Student: The target is 2-C-methyl-D-erythritol 2,4-cyclodiphosphate synthase from Spirochaetota.

Target sequence: MYTGLGYDIHKLVRNRKFILGNIEIPYSKGFLAHSDGDVLIHALIDALLGAGGFGDIGSYFPDNDPAYKGIDSSLLLQKTMTMLTNEKYQLINIDATIICQKPKIGTYKDIIKEKLSQLTGLPKERISIKGKTKECMDSAGKGKAVEVFCAVLIKRGE

Starting minibinder: GLEVAKNGKYYVLEDGKWKEVEDISELVQKFYKKAEARKVFIKALENLIKQYRKFLAKGEKSEELKDIFIEIKNALRIMKKLQ

Modelled complex:
Amino acid sequence: MYTGLGYDIHKLVRNRKFILGNIEIPYSKGFLAHSDGDVLIHALIDALLGAGGFGDIGSYFPDNDPAYKGIDSSLLLQKTMTMLTNEKYQLINIDATIICQKPKIGTYKDIIKEKLSQLTGLPKERISIKGKTKECMDSAGKGKAVEVFCAVLIKRGE
Amino acid sequence: GLEVAKNGKYYVLEDGKWKEVEDISELVQKFYKKAEARKVFIKALENLIKQYRKFLAKGEKSEELKDIFIEIKNALRIMKKLQ
């Protein structure tokens, strides 16, 4: 059994889509990023790469590579899952904490779990999505950014 | 498409043929994920419209009205993509 911890943060700006867990959520702002800015999927990739001993997301999907400009982050997740499968790793559990002042995430948690289950093959009962605020204390708590902490558990199967 | 005949039976169009459906549970499972996602966005839209009307009635600031209006437009666009 191997654990991985991932983290990501993206600024919220106007004229961008708010895409979280491969679900577009209606909001007046979205993520400032070279990709689609899906901060949940990025933190998940970071956690998976860490658990597999591959390094971090920036080493595999650098911001300066034009192949990733505007990319749907689910494609990066699919590549990461293939890397794990090739080394005979099996994903066991996902636990993610989303720090987001607005929009409210609570009503979208179930469809996000369904999408992550489809993308990873993990049963949705093994996926936990938790929404938090920071009492308006920092950039994420003031609605200027969204943060995600993601923990995963993997095992080497046979 | 789904059709309902006068006798109350359900028919689904598959590969150009109408087939009678006795067990609607499989169709509900196929459409449950789509229907559930659509319900979430309909609920979001209803809440946004209520909020928009409340701000108009109070004479709220135009920037907040603009933001809610953009959210409503995005919710409509997302629902159009879902069906």
């Amino acid at each position: 059994m191997y654990t991985g911890l991932g983290y990501d943060i993206h600024k919220l700006v106007r004229n961008r889509k708010f895409i979280l867990g491969n679900i577009e959520i209606p909001y007046s702002k979205g993520f400032l990023a070279h990709s689609d800015g899906d901060v949940l999927i990025h933190a998940l990739i970071d956690a998976l790469l860490g658990a597999g001993g591959f390094g971090d997301i920036g080493s595999y999907f650098p911001d300066n590579d034009p192949a990733y400009k505007g990319i749907d982050s689910s494609l990066l997740l699919q590549k990461t899952m293939t890397m794990l499968t090739n080394e005979k790793y099996q994903l066991i559990n996902i636990d993610a904490t989303i720090i987001c002042q607005k929009p409210k995430i609570g009503t979208y948690k179930d469809i996000i779990k369904e999408k992550l289950s489809q993308l990873t093959g993990l049963p949705k009962e093994r996926i936990s999505i938790k929404g938090k605020t920071k009492e308006c204390m920092d950039s994420a708590g003031k609605g200027k950014a969204v943060e995600v902490f993601c923990a995963v558990l993997i095992k080497r199967g046979e | 498409g789904l059709e309902v005949a006068k006798n109350g039976k359900y028919y689904v169009l598959e590969d150009g043929k109408w087939k009678e459906v006795e067990d609607i549970s499989e169709l509900v499972q196929k459409f449950y994920k789509k229907a559930e996602a659509r319900k979430v966005f309909i609920k979001a839209l209803e809440n946004l419209i209520k909020q928009y009307r409340k701000f108009l009635a109070k004479g709220e600031k135009s920037e907040e009205l603009k933001d809610i209006f953009i959210e409503i437009k995005n919710a409509l666009r997302i629902m159009k993509k879902l069906q």

Tutor: All structures and effects on binding here are computed, not measured.

Student: The first step changes A to W at position 37 and R to M at position 77. Is this variant predicted to bind more strongly?

Tutor: No, it appears to bind far more weakly, with no reliable placement on the target. The binder's A37 only grazes target I111, so tryptophan may not fit. Methionine also gives up R77's salt bridge to target E24. Either substitution could be responsible.

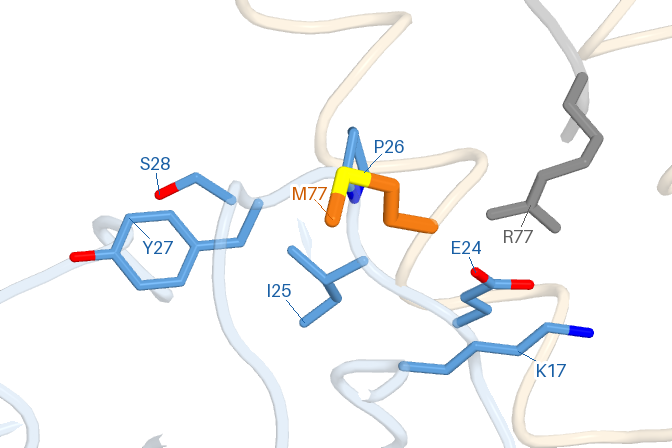
R to M at position 77, overlaid on the starting pose near target K17 and E24, with the old side chain gray, the new orange and the target blue. Only one of the repeated predictions is pictured each time, with dashes for its possible hydrogen bonds; the description keeps to bonds found in a majority of the models.

Student: Up, down or flat: what is predicted for K to H at position 33 with A to N at position 75?

Tutor: Sharply down, again without a dependable pose. The binder's K33 pairs with target E114, which the shorter, mostly neutral histidine may not manage. Its A75 rests against target P26, where a larger polar group may be unwelcome.

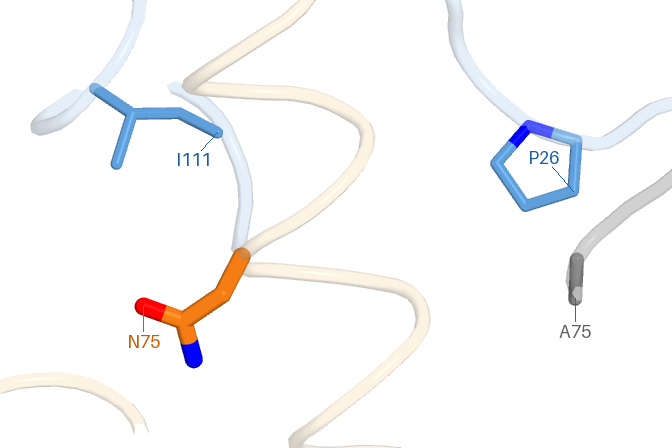
A to N at position 75, overlaid on the starting pose near target P26 and I111.

Student: What's the predicted outcome of K to I at position 33 with F to Y at position 41?

Tutor: An improvement, so this becomes the template. On the binder's first helix, I33 trades the salt bridge for packing against target E114 and Q118. Y41 keeps phenylalanine's contacts with target P26 and Y108, loses I111, and hydrogen-bonds to the backbone of E24, plausibly through its new hydroxyl. The pose shifts, bringing binder Q29 against target Q118 and binder Y32 against E114.

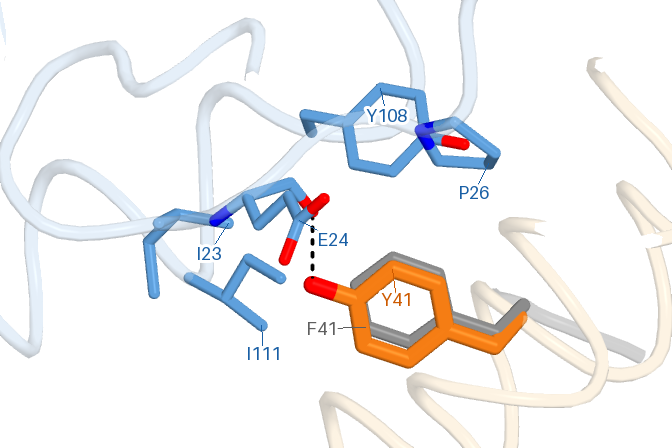
F to Y at position 41, with target E24, P26, Y108 and I111.

Student: Is the interaction likely to be reinforced by E to I at position 71 with I to N at position 78?

Tutor: No, likely badly undermined, and no convincing complex emerges. In the template's second helix, E71 lies against target P26, Y27 and S28, and I78 against E24 and P26. Asparagine may cover that proline poorly, and branched isoleucine may not fit where glutamate does.

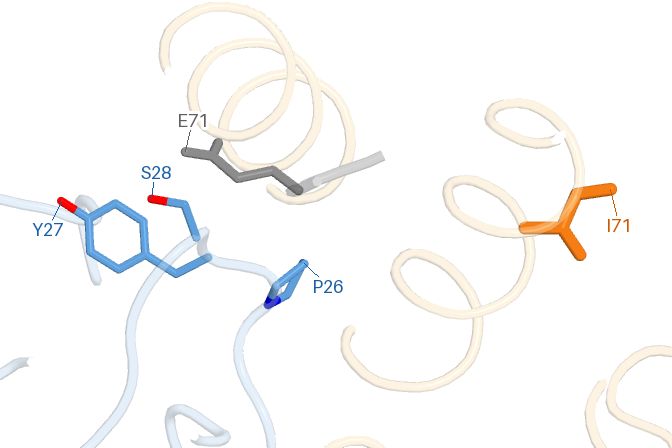
E to I at position 71, overlaid on the template's pose beside target P26, Y27 and S28.

Student: Are Y to R at position 32 and E to M at position 36 predicted to strengthen binding?

Tutor: Yes, binding appears stronger, and both enter the template. R32 still packs against target E114 and adds a salt bridge to it. Where glutamate only brushes target I111, M36 lies across D110, I111 and E114, and the binder's I33 now reaches I111 and K115 too. Adding a positive charge and removing a negative one probably suits this acidic patch.

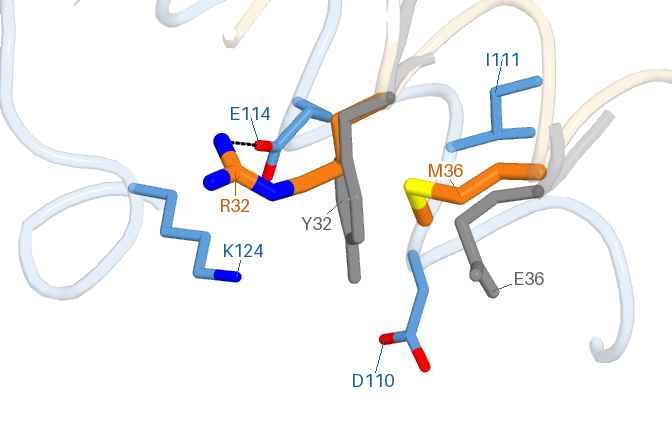
Y to R at position 32 and E to M at position 36, with target D110, I111 and E114.

Student: Up, down or flat for predicted binding: V to L at position 40 with A to T at position 75?

Tutor: Flat, so the template stays. Valine touches target Y108, and the longer leucine adds T107 and I111, while T75 meets target P26 as alanine does. But the binder's Y41 loses Y108 and its N74 loses P26, which may cancel the gain.

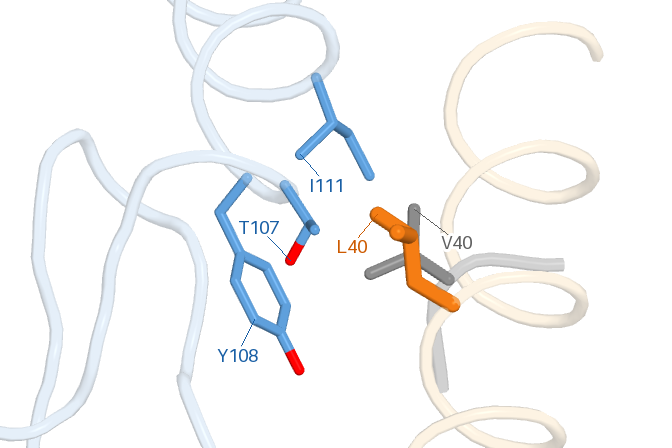
V to L at position 40, with target T107, Y108 and I111.

Student: What's the expected outcome of S to P at position 25 with V to L at position 40?

Tutor: No meaningful shift. Binder position 25 has no lasting target contact as either residue. L40 makes the same additions and the same contacts disappear, this time with A75 intact, so leucine seems simply to redistribute the packing.

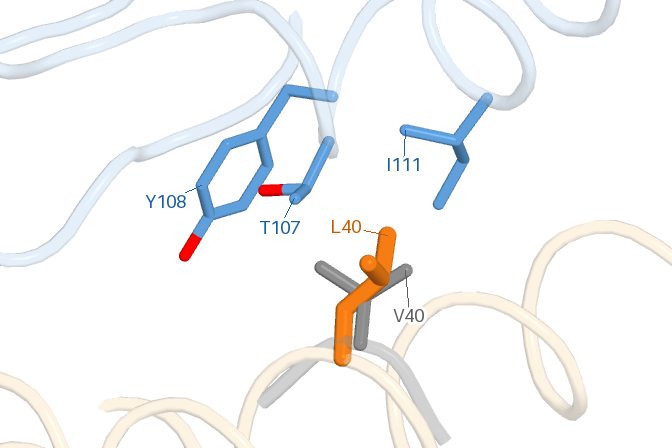
V to L at position 40, beside target T107, Y108 and I111.

Student: Is binding likely to be reinforced by Q to K at position 29 with A to R at position 75?

Tutor: No, likely severely undermined, with no trustworthy pose. The template's Q29 hydrogen-bonds to target S117 and leans on Q118, which lysine may not reproduce. Arginine may also crowd target P26. Both asparagine and arginine at 75 accompany large losses while threonine is tolerated, suggesting limited room, though none is tested alone.

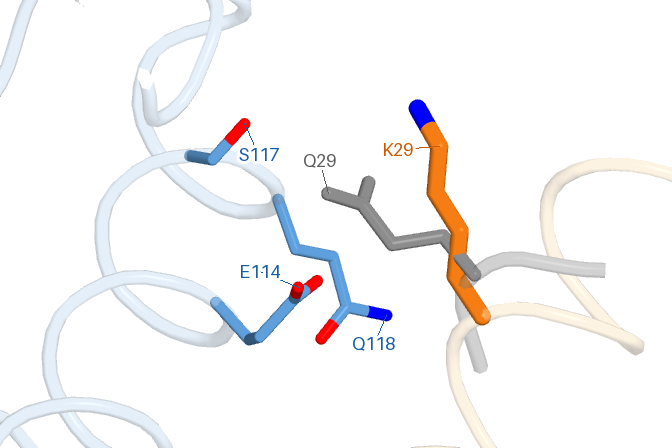
Q to K at position 29, with target E114, S117 and Q118.

Student: Is stronger binding predicted with K to G at position 30, V to L at position 40 and L to F at position 48?

Tutor: No, it appears comparable. Binder position 30 skims target Q118 either way. F48 newly reaches target P26, and binder Q29 gains a hydrogen bond to target E114, while L40's wider reach again comes with Y41 leaving Y108. Extra contacts need not raise predicted affinity.

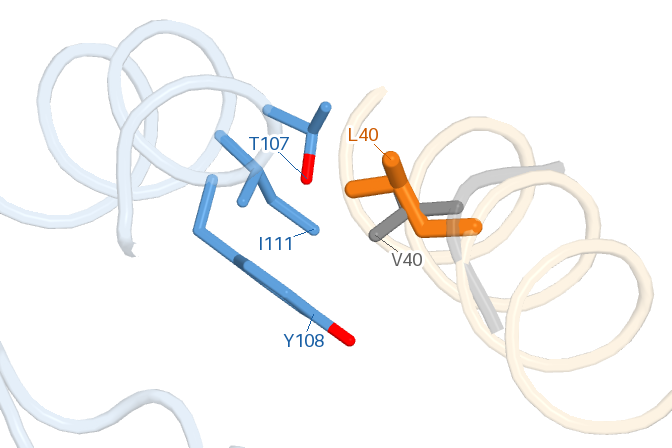
V to L at position 40, near target T107, Y108 and I111.

Student: Up, down or flat in the prediction: Q to P at position 29 with Y to F at position 41?

Tutor: Steeply down. P29 loses the hydrogen bond to target S117, hardly meets Q118, and may distort its helix. F41 keeps target P26 and Y108 but, lacking the hydroxyl, loses its hold on E24. Binder I33 also leaves target I111. Both lost hydrogen bonds may matter.

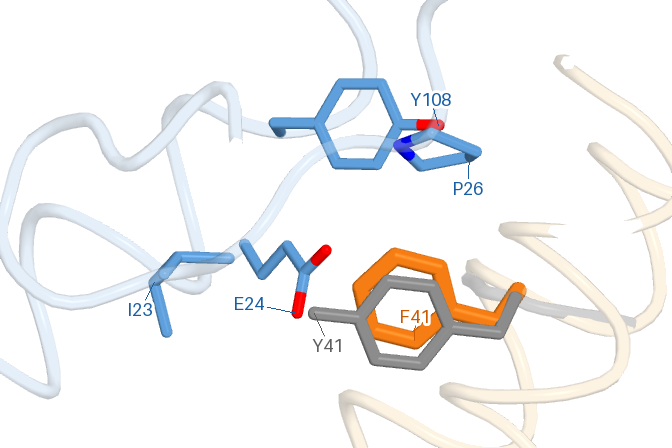
Y to F at position 41, with target E24, P26 and Y108.

Student: What's the predicted outcome of S to E at position 25 with M to E at position 36?

Tutor: A reduction. Binder position 25 still makes no steady contact, so 36 is the likelier cause. Glutamate gives up methionine's packing and brings negative charge near target D110 and E114. Binder I33 loses target I111 and K115, and new contacts to I111 from binder V40 and Y41 apparently don't compensate.

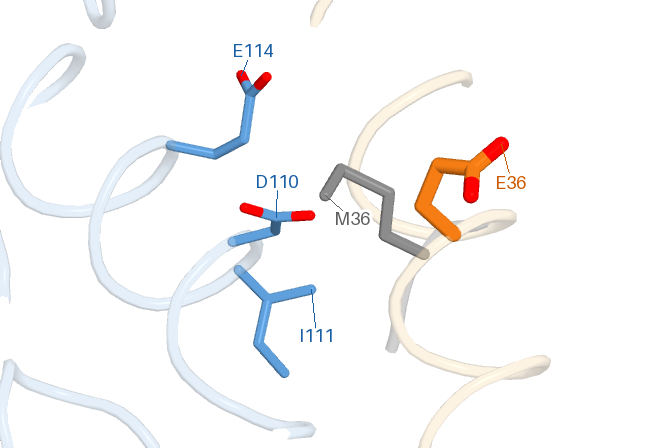
M to E at position 36, with target D110, I111 and E114.

Student: Are V to L at position 40 and E to P at position 71 likely to reinforce the interaction?

Tutor: No, it is likely greatly undermined, and the binder finds no credible pose. L40 is tolerated in earlier steps, which points to P71. Proline probably disrupts the second helix just where E71 meets target P26, Y27 and S28.

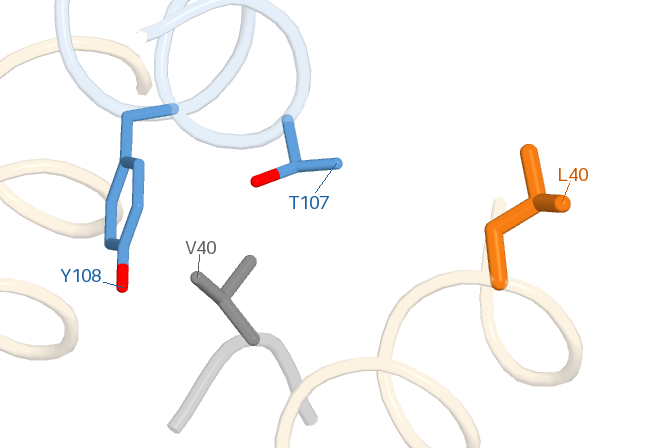
V to L at position 40, overlaid on the template's pose near target T107 and Y108.

Student: Is stronger binding predicted with K to G at position 30, R to K at position 38 and I to L at position 78?

Tutor: Yes, it appears stronger, and all three join the template. The contacts hardly explain why. L78 covers target E24 and P26 as isoleucine does, G30 still skims Q118, and position 38 has no steady partner. Binder Q29 gains a hydrogen bond to target E114, but that also appears in variants that don't improve.

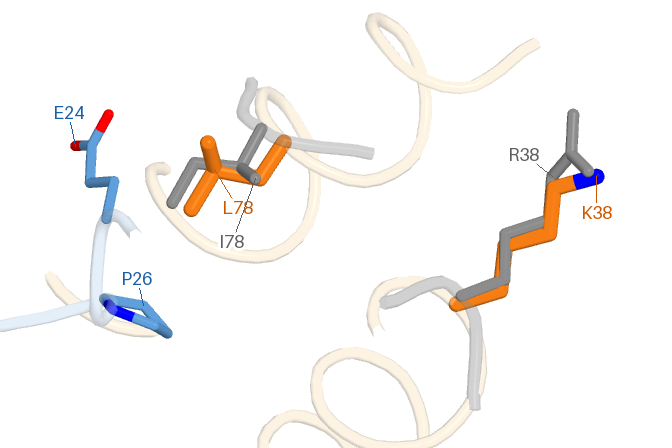
I to L at position 78 and R to K at position 38, with target E24 and P26.

Student: Up, down or flat for predicted binding: E to H at position 3, V to K at position 4 and K to Q at position 43?

Tutor: Flat. Positions 3 and 4, on the binder's first strand, don't engage the target before or after, and Q43 adds only a faint touch on target T107.

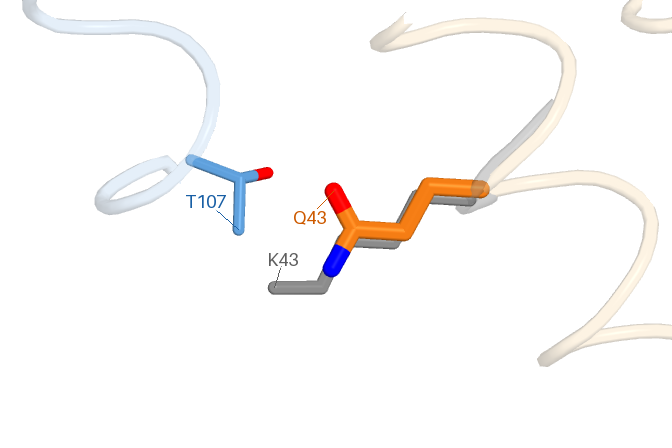
K to Q at position 43, with target T107.

Student: What's the expected outcome of V to L at position 40, L to F at position 48 and A to T at position 75?

Tutor: No meaningful shift. L40 again adds target T107 and I111, F48 and T75 touch target P26, and binder E71 gains a hydrogen bond to the backbone of target S28. Yet binder Y41 and N74 lose their packing on Y108 and P26 respectively, so the template stands.

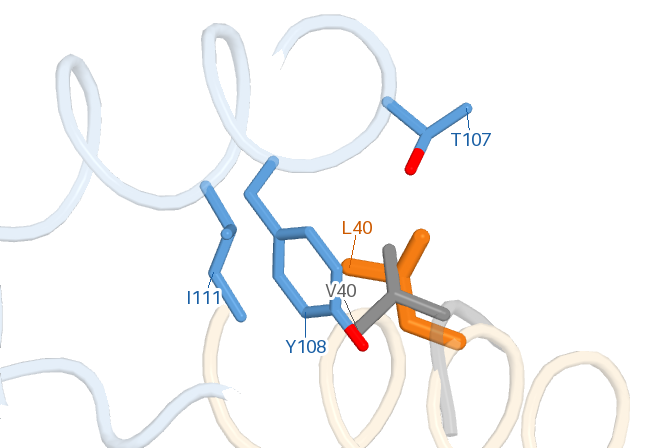
V to L at position 40, alongside target T107, Y108 and I111.

Student: Which design is best overall, and what does this target want?

Tutor: The template from step 13, predicted to bind far better than the start: GLEVAKNGKYYVLEDGKWKEVEDISELVQGFRIKAMAKKVYIKALENLIKQYRKFLAKGEKSEELKDIFIEIKNALRLMKKLQ

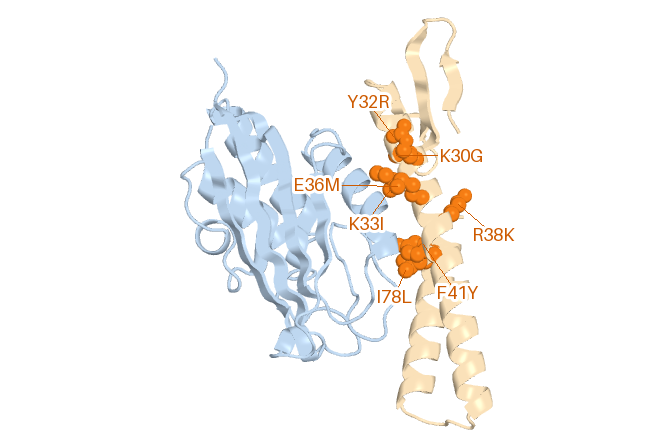
The whole final complex, target pale blue and binder pale orange, with side chains that differ from the start as orange spheres.

The predictions favor covering two patches. Against the target's helical surface from Y108 to Q118, they favor hydrophobic I33, M36 and V40, a positive R32 paired with target E114, and a hydrogen-bonding Q29 by target S117. The binder's Y41 links the patches, its ring on target Y108 and P26 and its hydroxyl probably holding the E24 backbone.

Along the target's loop, they favor a small residue at binder position 75 and hydrophobic L78 against P26. The binder also retains I70, E71 and N74 along target P26 to S28, and salt bridges from E63 and D67 to target R14 and from R77 to target E24.

Because substitutions come in groups, the cautions are inferences: avoid glutamate at 36, proline at 29 or 71, bulk at 37 or 75, a polar residue at 78, and losing the hydroxyl at 41. Larger side chains at 40 and 48 add contacts without a predicted benefit.